Student: The target is a bacterial guanylate kinase: MPNNFIVITAPSGAGKSTLIEKLRKQDPALVFSVSYTTRAPRGREQHGREYFFISEQEFRKMISNNEFLEWAEVHGNLYGTSSAFINEQLSCGKTVLLDIDVQGSIILMDKGVKAVYIFISVPSIAELEKRLRRRATDAPEVIEKRLKNAEKEMAEMHRWQHVIINDNLERAFQNLKIIIYSM

The starting minibinder is: QSEFERWRRAGYTDEERERHIAIQIRFLQRILERLRESPNRSPELRRQLLEAIEEEFRYLLALL

Predicted starting complex, target first:
Amino acid sequence: MPNNFIVITAPSGAGKSTLIEKLRKQDPALVFSVSYTTRAPRGREQHGREYFFISEQEFRKMISNNEFLEWAEVHGNLYGTSSAFINEQLSCGKTVLLDIDVQGSIILMDKGVKAVYIFISVPSIAELEKRLRRRATDAPEVIEKRLKNAEKEMAEMHRWQHVIINDNLERAFQNLKIIIYSM
Amino acid sequence: QSEFERWRRAGYTDEERERHIAIQIRFLQRILERLRESPNRSPELRRQLLEAIEEEFRYLLALL
């Protein structure tokens, strides 16, 4: 049987979190993996919800204990995915979704981790810029940095076999369901 | 087509539109290959997935 491990990635502002929330509400049987990070929570983020927010010392201990399926440094902070939780859920026949950044997804691909890798994109960088500025959650100079990073990330899109273009939220959601339920 | 005109009014270039059509065609081809390789899937689920794929193809034609 195909592996029920699904890895979802997107540049910021592409609508990934909205699509994942819709999936979570529609199919409660889907299991979502929560990643670990050393960065501080932003806005209304909570420990155990968006991330497990831990110290660098704790993170490095998990590295030395081989507790991560993948980990990476992104903008000076560490991010990692627990292998034990994912492997246990998959062995129980569960469909496991992992929401990580482009760098984490590439690391898993390069290690030969079998999964369905999904890249959620936008019609253009200009559209992504409009979405990021409309949200008004970051200072302008932060938005410029995020756009430069998103441009680099979208240049890696050719690595993905499953690319969804979010030009319309409902269509993107239907595309995502098609991938997930065609397993 | 109405989807073509919507993209044009939103300011997308012909190149951006054509690139997205190509990406979506590849997406649908991959799903069809997956359905062919998994013949033991329930007939009802298979039919529902094929209907969704057909709807996406209609959208792509309207985007041309």

All structures and binding outcomes here are computed by a model, not measured.

What does A10H+I31R do in the first trial?

Tutor: It is predicted to bind worse. Binder Ala10 only grazes target Lys130, but Ile31 rests against the target's Ile178, Ile179 and Ser182. A charged arginine may suit that greasy patch poorly, though the variant has no reliable pose to confirm this.

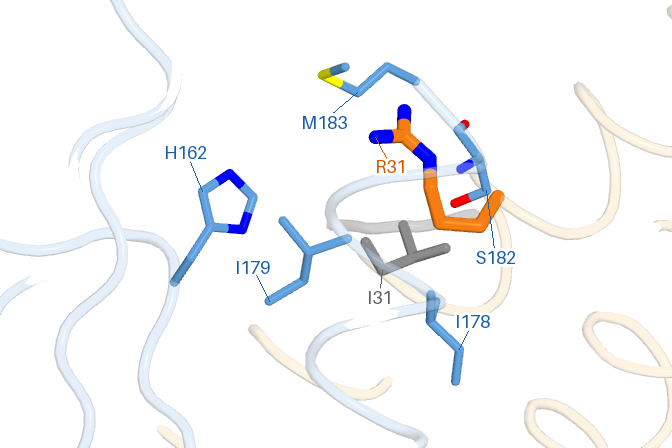
I31R near target Ile178, Ile179 and Ser182, with the old side chain gray, the new one orange and target residues blue. In every panel, a dashed line is a polar contact in that particular model; the text counts only contacts that most of the models share.

Student: What about F27E+R41H?

Tutor: The pair is predicted to bind worse. Binder Phe27 covers target Asn175, Ile178 and Ile179, whereas glutamate meets Gln161 in a shifted pose, plausibly giving up useful hydrophobic packing. Binder Arg41 hydrogen-bonds to the target backbone at Ser182 and Met183; histidine bonds at Tyr181 instead.

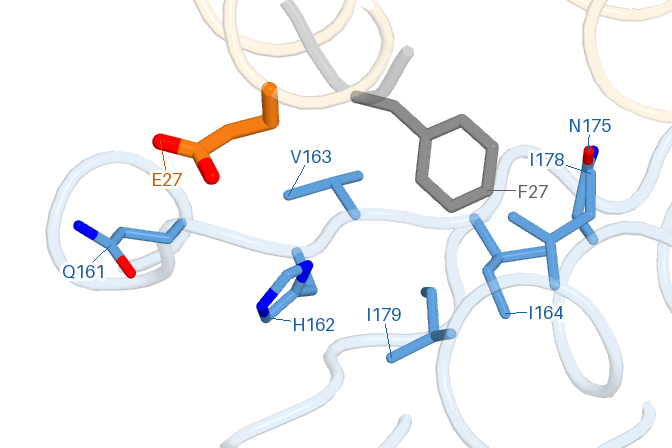
F27E with target Gln161, Asn175, Ile178 and Ile179.

Student: And Q24T+R34P?

Tutor: Predicted binding is about the same, so the starting design remains the running best. Binder Gln24 only skims the target, while Arg34 hydrogen-bonds to target His162 and lies against Ser182 and Met183. Neither replacement keeps a steady contact, but the pose differs, so I cannot call those contacts dispensable.

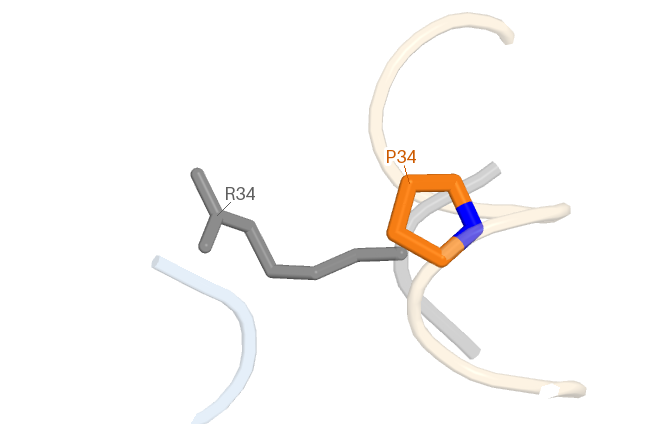
R34P, with the old binder laid onto the new pose and no target residue close enough to draw.

Student: How does F27L+L35R fare?

Tutor: The model predicts worse binding. Replacing binder Phe27 with leucine keeps target Asn175 and Ile179, trading Ile178 for His162. Binder position 35 has no steady contact before or after, so the contacts leave the cause unclear.

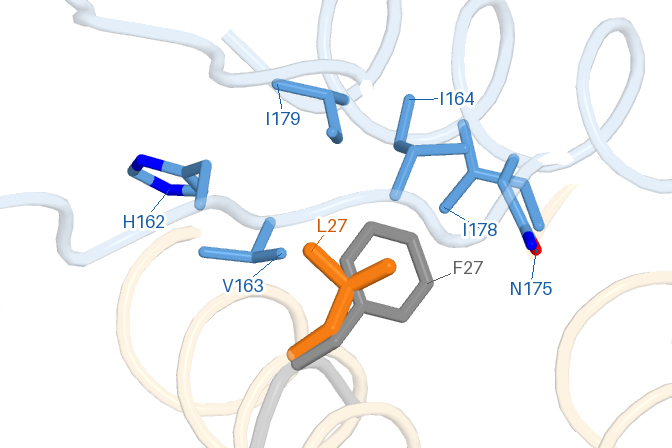
F27L beside target His162, Asn175, Ile178 and Ile179.

Student: What happens with R30L+R41V?

Tutor: That variant is predicted to bind far worse. Binder Arg30 hydrogen-bonds to target Gln161, and Arg41 to the backbone at the target's C-terminal end. Leucine and valine side chains cannot make such bonds, a possible cause, although no dependable pose emerges.

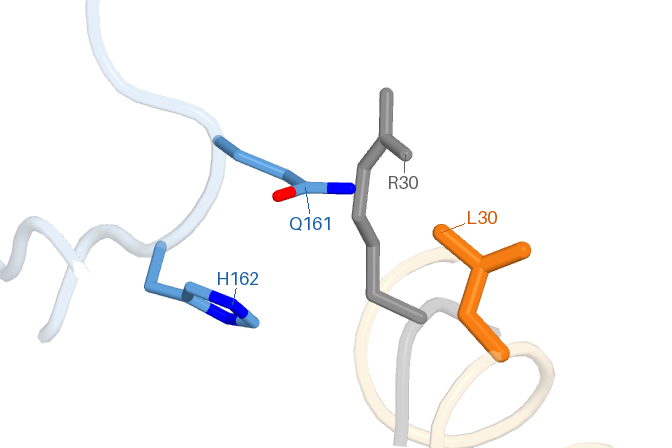
R30L near target Gln161 and His162.

Student: And I31Y+E56Q?

Tutor: It is expected to bind far worse. Tyrosine at binder position 31 may crowd target Ile178 and Ile179, while neutral glutamine cannot keep binder Glu56's salt bridge to target Arg171. With the pose uncertain, both explanations are inferences.

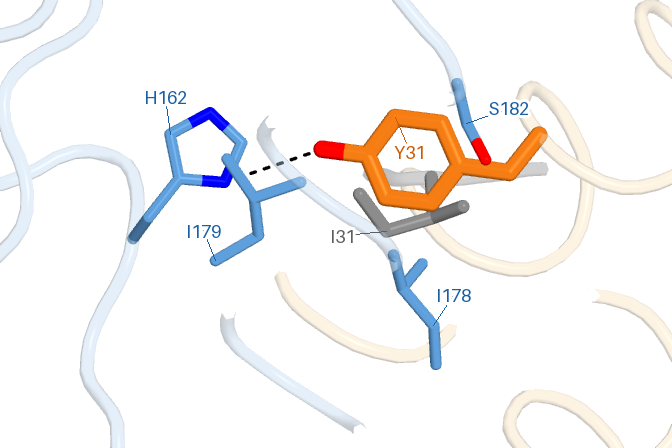
I31Y with target Ile178, Ile179 and Ser182.

Student: What does Y12A+R19P do?

Tutor: Worse binding is predicted, with no trustworthy pose. Binder Tyr12 leans on target Pro123 and hydrogen-bonds to Glu127, and binder Arg19 bonds to Pro123's backbone. The new side chains can form neither bond, and proline may also distort the binder's second helix.

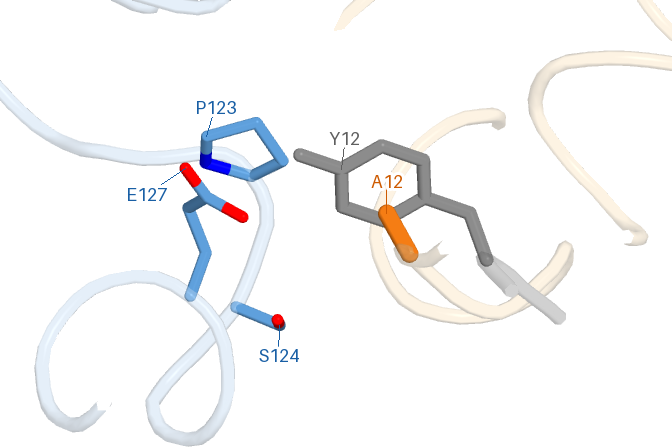
Y12A near target Pro123, Ser124 and Glu127, with the variant laid onto the earlier design's pose.

Student: How about I31A+A52L?

Tutor: This is predicted to bind better and becomes the running best, carrying both edits forward. Binder Ala31 only brushes target Ile178 and Ser182, where isoleucine was in close contact. On the binder's third helix, Leu52 keeps alanine's contact with target Ile178 and adds Gln174, while binder Ile53 now reaches Ile178 too. Shrinking one side chain while enlarging the other may seat the helices more snugly.

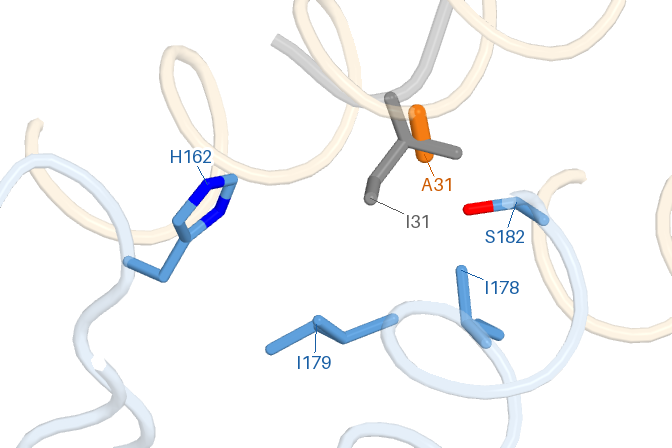
I31A beside target Ile178, Ile179 and Ser182.

Student: What does A10R+F27M do on that background?

Tutor: It is predicted to bind far better, and both edits join the running best. Where alanine had no steady contact, binder Arg10 forms a salt bridge with target Glu127 and a backbone hydrogen bond with Lys130, despite the like-charged Arg131 nearby. Flexible Met27 keeps phenylalanine's contacts with target Asn175 and Ile179 but releases Ile178. Binder His20 also gains target Asp167, and binder Gln24 bonds to target Ile165's backbone. Either edit or both may be responsible.

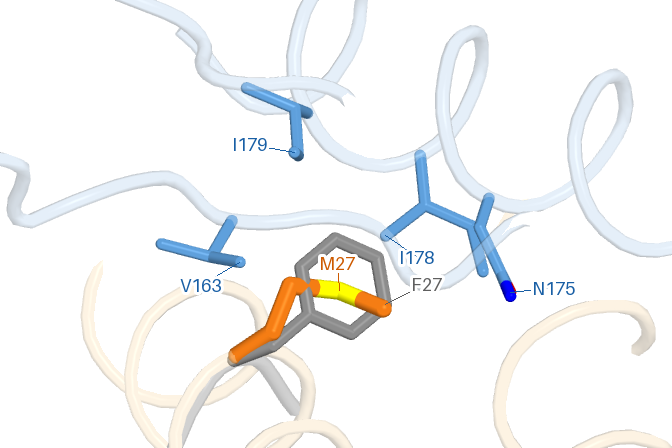
F27M with target Val163, Asn175, Ile178 and Ile179.

Student: And R19I+L35Q?

Tutor: The prediction is that it binds worse. Binder Arg19 now only skims target Pro123, Met154 and Met157, and isoleucine makes no steady contact. Binder Leu35 rests on target Ser182, which glutamine merely grazes. Binder Trp7 and His20 lose target Pro123 and Asp167 respectively, suggesting a wider loosening.

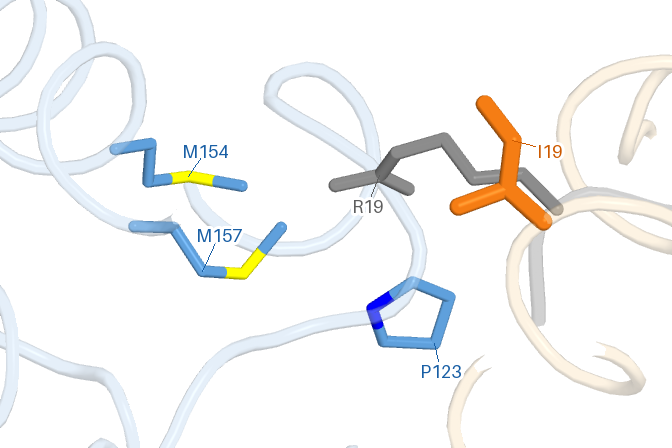
R19I near target Pro123, Met154 and Met157.

Student: What comes of N40I+L52F?

Tutor: Far worse binding is predicted. Binder position 40, in a loop, goes from no steady contact to brushing target Tyr181. Phe52 meets target Gln174 and Ile178 just as leucine does, yet binder Trp7 and His20 both lose target Asp167. The rigid ring might tilt the binder, but the local contacts do not explain the drop.

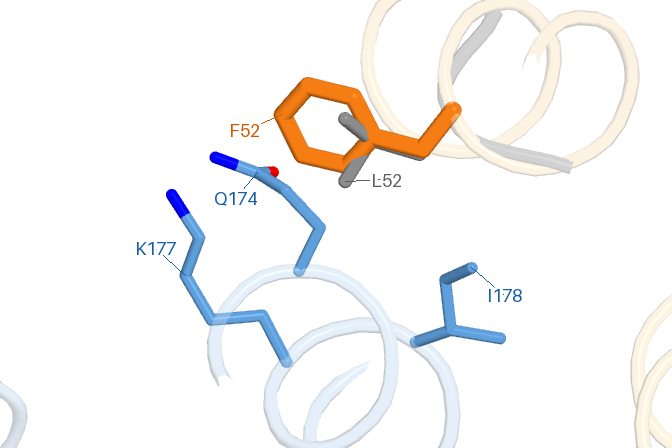
L52F beside target Gln174, Lys177 and Ile178.

Student: How does R30H+A31L compare?

Tutor: It is modelled to bind far worse. Binder His30 keeps arginine's contact with target Gln161 and adds a hydrogen bond, and Leu31 presses on target Ile178 and Ile179, which alanine leaves largely free. However, binder Trp7 and His20 lose target Asp167, and binder Ile23 loses target Ile165. Bulk at 31 may improve local contact at the expense of the overall fit.

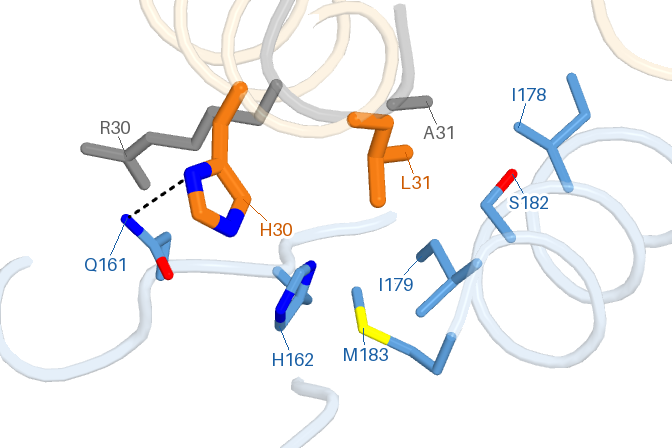
A31L+R30H with target Gln161, Ile178, Ile179 and Ser182.

Student: And I23T+M27V?

Tutor: These edits are predicted to make it bind worse. Binder Thr23 still meets the target's strand residues Val163 and Ile165, but puts a hydroxyl where isoleucine offers only hydrocarbon. Val27, shorter than methionine, keeps target Ile179 and loses Asn175. Polar bonds rearrange elsewhere, apparently without making up for the thinner packing.

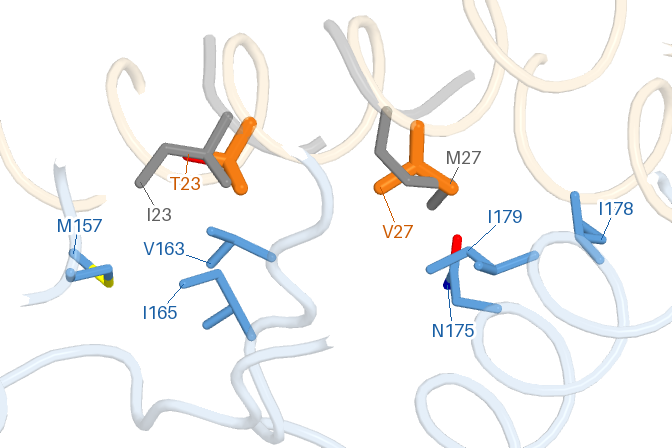
M27V+I23T with target Val163, Ile165, Asn175 and Ile179.

Student: What about L52M+E56H?

Tutor: Expected binding is worse. Binder Met52 keeps leucine's contacts with target Gln174 and Ile178 and adds Lys177. His56 preserves glutamate's hydrogen bond to target Asn175 but touches Arg171 without a salt bridge. The lost charge pair is a plausible cause, consistent with the trial containing E56Q.

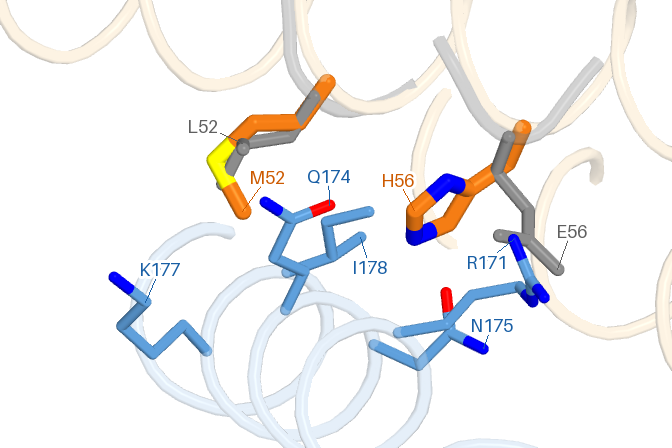
L52M+E56H with target Arg171, Gln174, Asn175, Lys177 and Ile178.

Student: What does L49F+Y59F do?

Tutor: It is predicted to bind far worse. Binder Phe49 keeps leucine's contact with target Tyr181 but loses Ser182. Phe59 still lies against target Arg171, but lacks tyrosine's hydroxyl for bonding to Asp167. Binder Arg10 and Tyr12 pick up Asp167 while His20 loses it, so the cost may reflect a broader rearrangement.

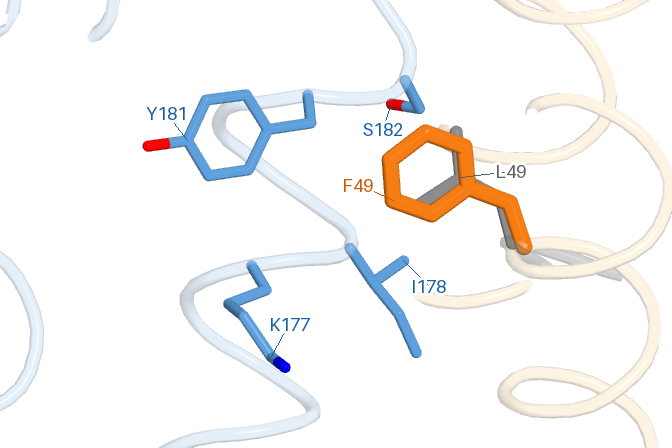
L49F near target Ile178, Tyr181 and Ser182.

Student: Which design is best overall?

Tutor: The one carrying A10R+F27M+I31A+A52L, which is predicted to bind far better than the start, with a confidently modelled interface.

Its sequence is: QSEFERWRRRGYTDEERERHIAIQIRMLQRALERLRESPNRSPELRRQLLELIEEEFRYLLALL

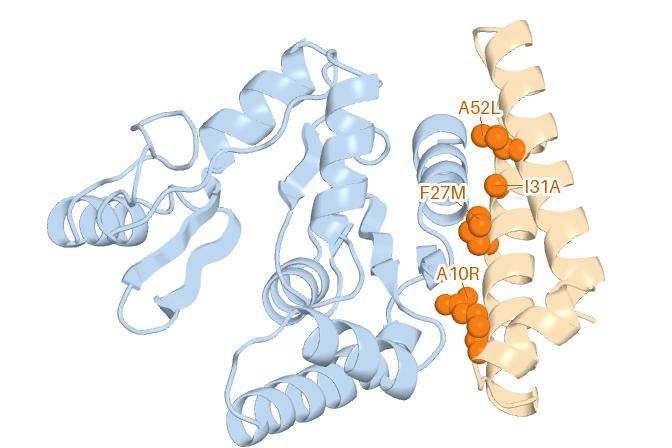
The final complex, with the target pale blue, the binder pale orange and side chains that differ from the start as orange spheres.

Student: What does this target want from a binder?

Tutor: Every trial pairs edits, so individual preferences are inferred. The predictions favor well-fitted hydrophobic side chains: binder Ile23 on target Val163 and Ile165, Met27 on Asn175 and Ile179, Leu52 on Gln174 and Ile178, and Leu49 on Tyr181 and Ser182, with a small alanine at 31.

Around these, they favor binder Arg10 and Tyr12 facing target Glu127, an acidic Glu56 opposite Arg171, and Trp7, His20 and Tyr59 gathered at Asp167. They argue against bulk at binder position 31, charge at 27 or 31, phenylalanine at 49 or 52, and removing the charge at 56. Extra local contact is a poor guide when the rest of the modelled interface loosens.